# Side-chain requirements of a minibinder against a bacterial FlgO domain-containing protein

The starting design is a 66-residue minibinder that lays its second helix along a strand of its target, a bacterial FlgO domain-containing protein.

Target sequence: MTKQPLLSKKDCLCALAVLMLASGCSPEALNTAAYGIFPQEQTNFKEQNYAAADYLIQQARTFIGRGDLLIAKPLSDTNQPSMSSTISKMIPEQIGIRLSQLGYRMDLSGVATGPDINYLKPSITREEKPDFVLSGTYLRRRIEMDVSLRIVDIKAGRVVASYDYILPLNRETAELSKPQPKIVRMDNE

Starting binder sequence: QFSVPEELERRYPGDFAARNAVMRDFQRFQYEQKAKGNPAASPGALFRDDPAYRELFEEFLRRRAQ

Structure prediction before any mutation:
């Protein structure tokens, strides 16, 4: 009865397989877990999105004055565009925070992840229209998630920055991208 | 002095689709290299400017050209 470590290994392997299946994990999540580098590869959302912001503004800075107003919009899920998710707001919120740190005027009310009160706060002027929009899409694939970002000059109808990046499809990114009905009341449009 | 973003801008001026395709392929390459234990691979570190990262990008370009 001294071979409990062997039983623990079998139990651990079975438990991992059941957890992946029971949580609705896809083969992509299982493949990501097989890489075995989760502590260092825990998704560095803030770092990746700050780098994305820096690259977007490297492309767009000759078009965007510091007095211009940028609005961030939630990302659209390419497969389920009528649904929402945590990641659809988290990514543009983090990018917008970085752009604000770099000195750009950002309206983040549409991507705020806090209480409803936060995005009921009006911009300084309701009549001030944004000059640029930060928007994009995401797509869940088998082992990865594609994120496609752009900054558009609204008056010119022109893309002034574009960046696509990849997130691994693991337990964290699968949970953050889980489709949910949009929380939009008809009397609150 | 060196960055992947600046190199892609030089190679594909005005061509968002071409730059994004190369960047996406390089990110996939880096995830594969990281899984093999290559310490130079850093998929989220766009602006790294060290010789190991530059060498990794150059190797990626050589493989992509084949």
């Amino acid at each position: 009865m001294t071979k409990q470590p062997l039983l623990s290994k079998k139990d651990c392997l079975c438990a991992l397989a059941v957890l992946m299946l029971a949580s609705g994990c896809s083969p992509e999540a299982l493949n990501t877990a097989a890489y075995g580098i989760f502590p260092q590869e825990q998704t560095n959302f803030k770092e990746q999105n700050y780098a994305a912001a820096d690259y977007l503004i490297q492309q767009a800075r000759t078009f965007i004055g510091r007095g211009d107003l940028l609005i961030a919009k939630p990302l659209s899920d390419t497969n389920q565009p009528s649904m929402s998710s945590t990641i659809s707001k988290m990514i543009p919120e983090q990018i917008g925070i970085r752009l604000s740190q770099l000195g750009y005027r950002m309206d983040l009310s549409g991507v705020a992840t806090g209480p409803d009160i936060n995005y009921l706060k009006p911009s300084i002027t309701r009549e001030e229209k944004p000059d640029f929009v930060l928007s994009g899409t995401y797509l869940r694939r088998r082992i990865e998630m594609d994120v496609s970002l752009r900054i558009v000059d609204i008056k010119a109808g022109r893309v002034v920055a574009s960046y696509d990046y990849i997130l691994p499809l693991n337990r964290e990114t699968a949970e953050l991208s889980k489709p949910q009905p949009k929380i939009v009341r008809m009397d609150n449009e | 002095q060196f960055s992947v973003p600046e190199e892609l801008e030089r190679r594909y001026p005005g061509d968002f689709a071409a730059r994004n395709a190369v960047m996406r392929d390089f990110q996939r390459f880096q995830y594969e290299q990281k899984a093999k234990g290559n310490p130079a691979a850093s998929p989220g570190a766009l602006f790294r400017d060290d010789p190991a990262y530059r060498e990794l990008f150059e190797e990626f370009l050589r493989r992509r050209a084949q």

From that helix, binder Phe16, Asn20, Arg24, Gln27, Arg28 and Tyr31 follow the target from Val159 to Pro168. Binder Pro5, in the first helix, and the loop residues Leu46 and Phe47 meet a helical surface around target Tyr55.

All structures and binding outcomes here are predictions, with no measurements behind them. Each mutant is compared with its parent, the best design up to that point.

## p.Gln27Tyr + p.Gly44Tyr

Binder Gln27 hydrogen-bonds to target Tyr163 and the Ile166 backbone and rests against Tyr165, while binder Gly44 grazes target Gln48 and Ala51. Tyrosine at both positions is strongly disfavored by the calculation. The mutant cannot be placed reliably on the target. Lost hydrogen bonds or crowding could be responsible, but the two substitutions are not separated.

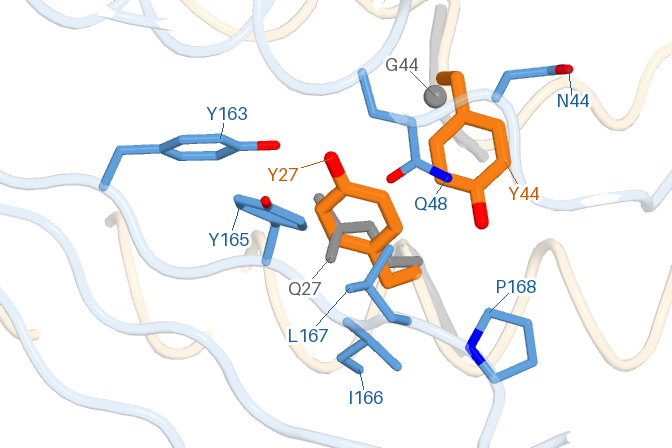
The p.Gln27Tyr + p.Gly44Tyr mutant is overlaid on the parent's pose, with old side chains gray, new ones orange, and target residues, including Gln48, Tyr163 and Ile166, blue. Throughout, dashed lines are the polar contacts of just the one model drawn; a bond that most other predictions lack is treated as absent in the text.

## p.Pro5Tyr

Binder Pro5 sits against target Tyr55. With tyrosine in its place, predicted affinity is much lower. The new ring reaches target Tyr55, Gln58 and Gln59 and hydrogen-bonds to the Gln58 backbone, but the binder shifts, and its Gln27 loses contacts with target Tyr163 and Tyr165 while forming others. The local gains apparently come at the expense of the central fit.

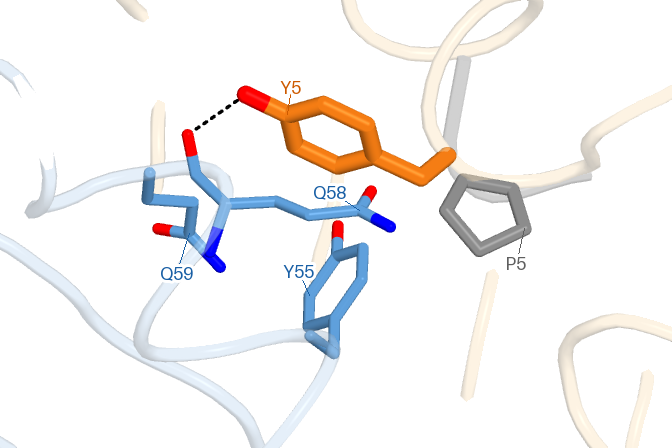
The p.Pro5Tyr substitution is shown beside target Tyr55, Gln58 and Gln59.

## p.Arg28Lys

Binder Arg28 forms a salt bridge with target Glu144 and leans on Ile166. Lysine is predicted to be roughly neutral, and the parent is retained. Both contacts persist, suggesting that either long, positively charged side chain serves in this background.

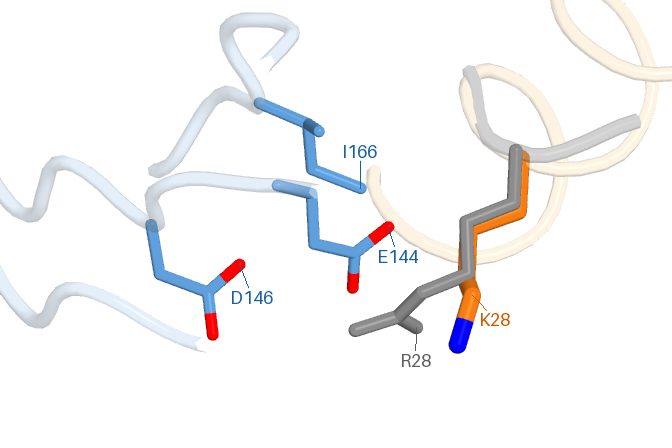
Target Glu144, Asp146 and Ile166 are drawn around p.Arg28Lys.

## p.Glu9Pro + p.Met23Gly

Both binder residues make only marginal contact, Glu9 with target Tyr55, Gln58 and Gln59, and Met23 with target Tyr55, Tyr163 and Asp164. The predicted effect of the pair is strongly negative. No dependable binding arrangement emerges. Proline interrupts helical hydrogen bonding and glycine loosens the backbone, so either could destabilize its helix.

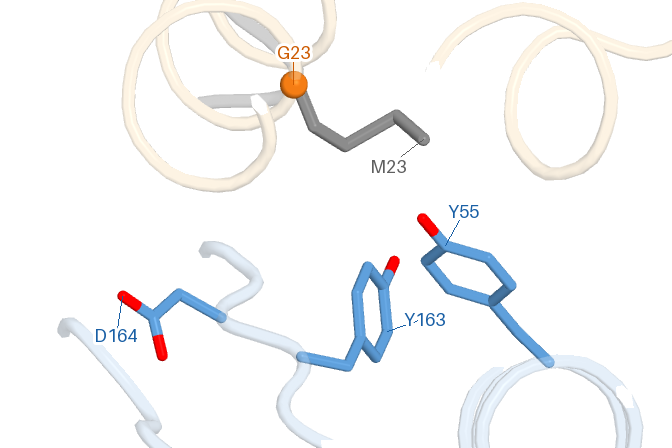
The p.Met23Gly substitution is superimposed on the parent's pose near target Tyr55, Tyr163 and Asp164.

## p.Leu46Val

In the binder loop, Leu46 covers target Ala51, Tyr55 and Tyr163. The valine mutant is superior by the score and becomes the parent. Val46 keeps the same partners, while binder Met23 now settles against target Tyr163, binder Arg28 adds a salt bridge to target Asp146, and binder Tyr31 hydrogen-bonds to target Gln48. A shorter hydrophobic side chain may let the second helix seat more closely.

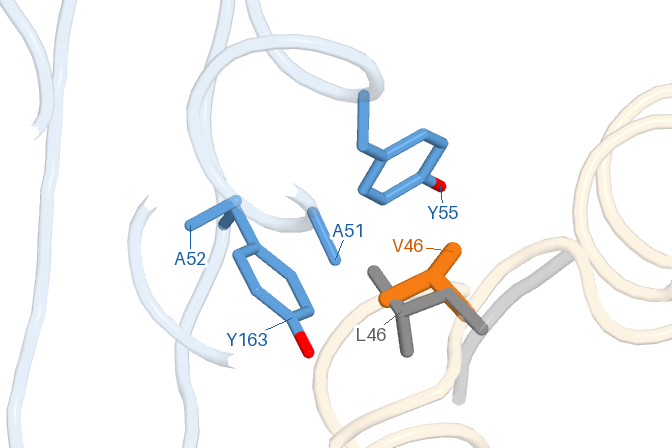
The p.Leu46Val substitution appears with target Ala51, Ala52, Tyr55 and Tyr163.

## p.Phe16Leu

The ring of binder Phe16 spans target Val159, Val160, Ala161 and Ser162. Leucine is predicted to be highly deleterious. It leaves this stretch for target Gln59, and the contacts of binder Tyr31 with target Gln48 and binder Phe47 with target Gln58 disappear. Hydrophobicity alone seems insufficient without the ring's reach and flat face.

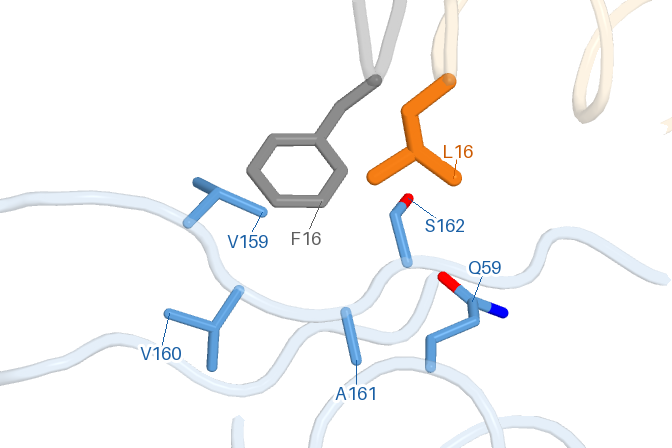
Target Gln59 and Val159 to Ser162 are shown with p.Phe16Leu.

## p.Tyr31Met

Binder Tyr31 lies against target Ile166 and Pro168 and hydrogen-bonds to Gln48 and the Ile166 backbone. The calculation heavily disfavors methionine here. The mutant's position on the target is uncertain, plausibly because a flexible thioether supplies neither a rigid ring nor a hydroxyl group.

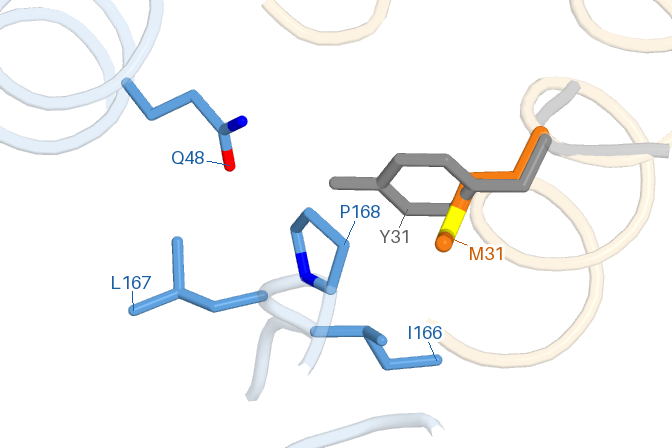
The p.Tyr31Met mutant is laid onto the parent's pose beside target Gln48, Ile166 and Pro168.

## p.Glu6Lys + p.Pro43Arg

At the rim of the interface, binder Glu6 brushes target Gln58, and binder Pro43 brushes target Gln48. This double mutant is far inferior by the score. It yields no trustworthy complex, which such slight contacts do not explain. Added positive charge or a less constrained loop might contribute.

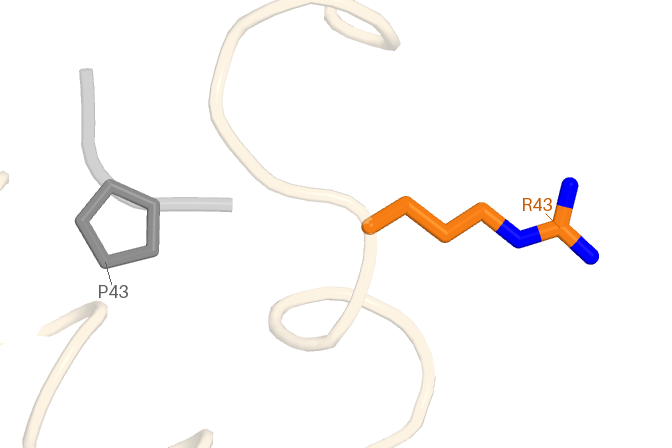
The p.Pro43Arg substitution is overlaid on the parent's pose, with no target residue near enough to draw.

## p.Phe16Ile

Isoleucine replaces binder Phe16, which covers target Val159 to Ser162. Predicted affinity is far lower than the parent's. Ile16 keeps only a glancing contact with target Ser162. As with leucine, a shorter aliphatic side chain appears unable to cover the strand.

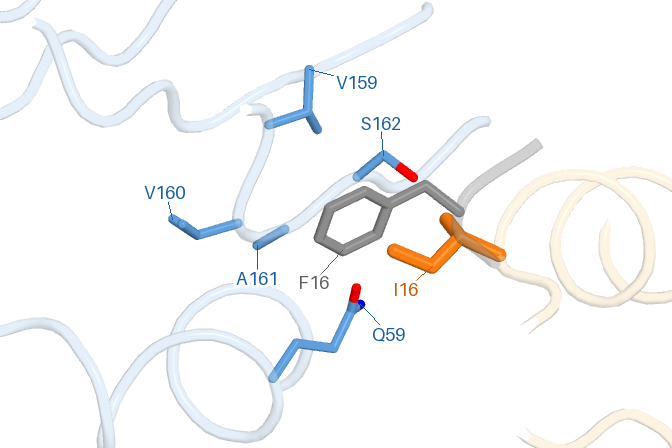
The p.Phe16Ile substitution is drawn with target Gln59 and Val159 to Ser162.

## p.Met23Ile + p.Arg28Lys

Binder Met23 contacts target Tyr163, while binder Arg28 bridges target Glu144 and Asp146, touches Ile166 and lies near the like-charged Arg141. Together, the substitutions have a large negative predicted effect. Ile23 adds contact with target Tyr55, but Lys28 misses Asp146. Binder Arg24 also loses its salt bridge to target Asp164, and binder Val46 and Phe47 release target Tyr55 and Gln58, respectively. The earlier neutrality of lysine casts suspicion on the β-branched isoleucine, although that comparison predates the Asp146 bridge.

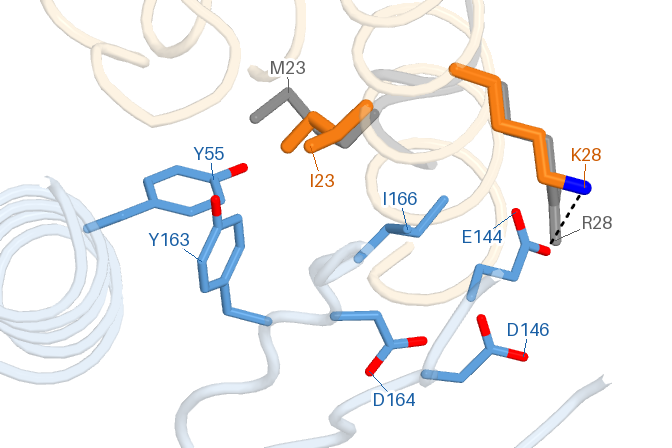
The p.Met23Ile + p.Arg28Lys pair is shown with target residues including Tyr55, Glu144, Asp146 and Tyr163.

## p.Arg24Gln + p.Phe47Gln

Binder Arg24 forms an ion pair with target Asp164, and binder Phe47 rests on target Asp54, Tyr55 and Gln58. The two glutamines are predicted to be severely deleterious. Gln24 still touches Asp164, but Gln47 finds no lasting partner, and binder Val46 loses target Tyr55. Weakened loop packing is a likely cause, though the missing salt bridge may also matter.

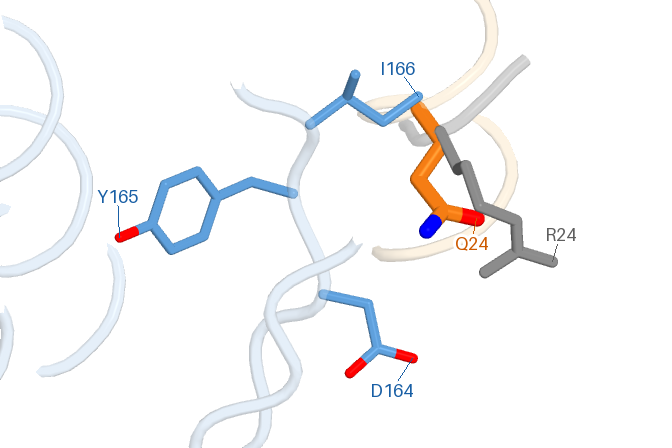
Target Asp164, Tyr165 and Ile166 are drawn beside p.Arg24Gln.

## p.Tyr31Asp

Aspartate replaces binder Tyr31, the partner of target Gln48, Ile166 and Pro168. By the score, the mutant is greatly inferior. It has no well-defined placement on the target. A short carboxylate is poorly suited to the nonpolar Ile166 and Pro168, and the methionine result likewise suggests a need for tyrosine's ring, hydroxyl or both.

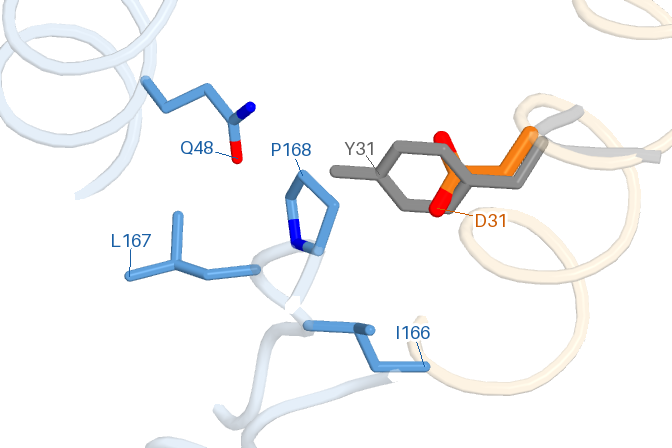
The p.Tyr31Asp mutant is superimposed on the parent's pose near target Gln48 and Ile166 to Pro168.

## p.Arg19Lys + p.Arg24Met

Binder Arg19 only skims target Tyr55 and Gln59, whereas binder Arg24 makes the salt bridge to target Asp164. The calculation favors this mutant, and both substitutions join p.Leu46Val in the parent. Lys19 remains peripheral, while Met24 stretches across target Asp146, Asp164, Tyr165 and Ile166. Binder Tyr31 gives up its hydrogen bond to target Gln48. Broader packing by methionine may outweigh the lost polar contacts, but neither substitution is tested alone.

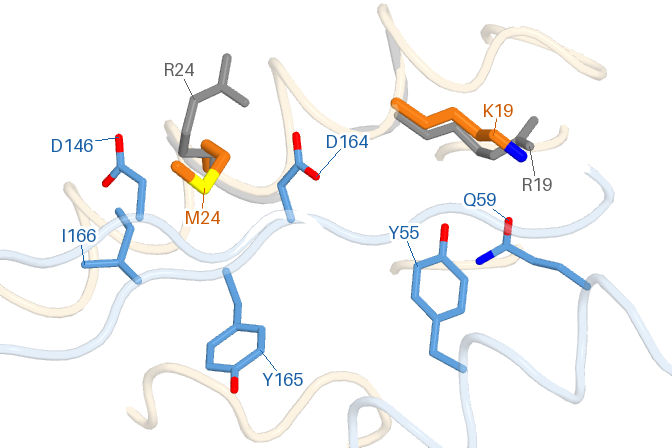
The p.Arg19Lys + p.Arg24Met pair appears with target Tyr55, Gln59, Asp146 and Asp164 to Ile166.

## p.Pro5Val

Valine replaces binder Pro5 next to target Tyr55. The predicted effect is sharply negative. Val5 still touches Tyr55, so the contacts offer no explanation. Since tyrosine is also disfavored here, proline's backbone constraint may help to position the first helix.

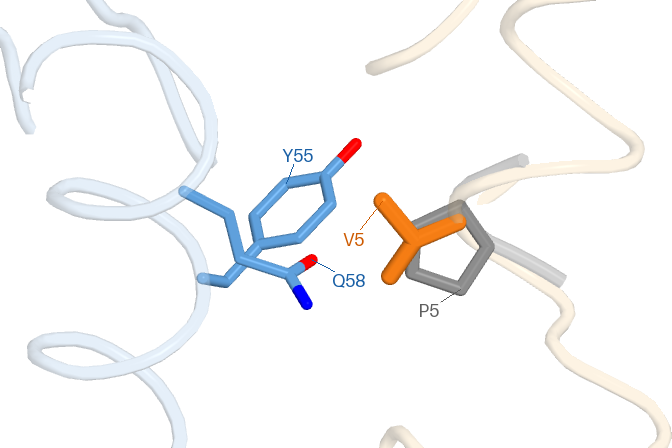
Target Tyr55 and Gln58 are shown next to p.Pro5Val.

## p.Phe47His

Binder Phe47 lies across target Asp54, Tyr55 and Gln58. Histidine gives a much lower predicted affinity. Only the Tyr55 contact remains, and the binder moves on the target. A smaller, more polar ring probably covers this surface less well, consistent with the loss of contact seen for glutamine.

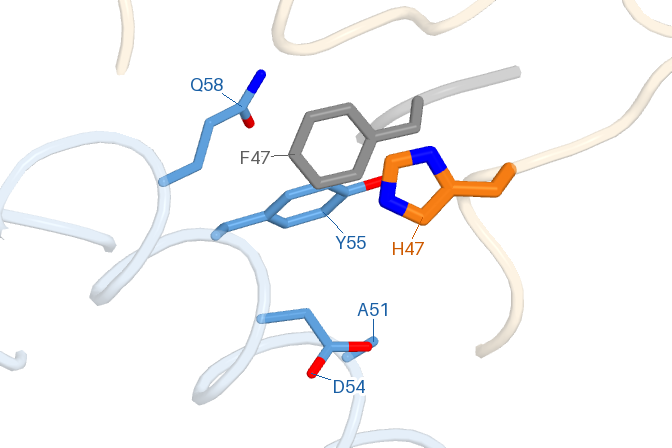
The p.Phe47His substitution is drawn with target Ala51, Asp54, Tyr55 and Gln58.

## p.Arg19Lys + p.Arg24Met + p.Leu46Val

The best design overall carries these three substitutions. It is superior to the starting design by the score, and its interface is modelled with confidence.

Final binder sequence: QFSVPEELERRYPGDFAAKNAVMMDFQRFQYEQKAKGNPAASPGAVFRDDPAYRELFEEFLRRRAQ

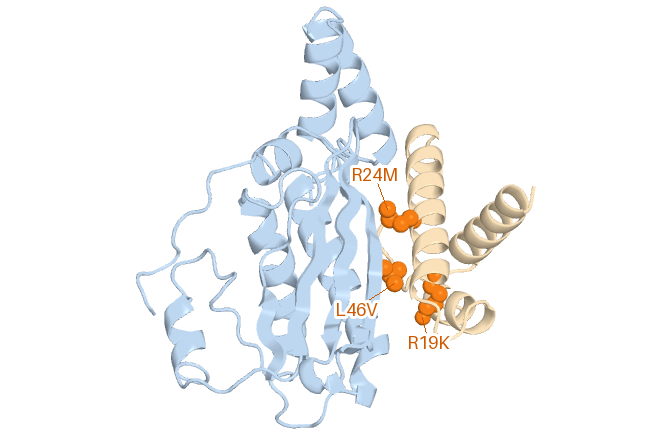
The final complex shows the target in pale blue and the binder in pale orange, with the side chains of p.Arg19Lys + p.Arg24Met + p.Leu46Val as orange spheres.

Against this target, the predictions favor a helix running along the Val159 to Pro168 strand, with an aromatic residue at either end, binder Phe16 and Tyr31. Between them, binder Asn20 and Gln27 hydrogen-bond to the strand, although neither is varied alone, and Met23 and Met24 provide flexible nonpolar packing. A long, positively charged side chain at binder position 28 complements target Glu144 and Asp146. Around target Tyr55, the preferred binder residues are proline at 5, a compact valine at 46 and phenylalanine at 47.

The predictions argue against replacing the aromatic anchors with aliphatic or smaller polar residues, and against gaining peripheral contacts by displacing the binder. Less directly, the double mutants caution against new proline or glycine within the helices, bulky rings at binder positions 27 and 44, and positive charges at 6 and 43.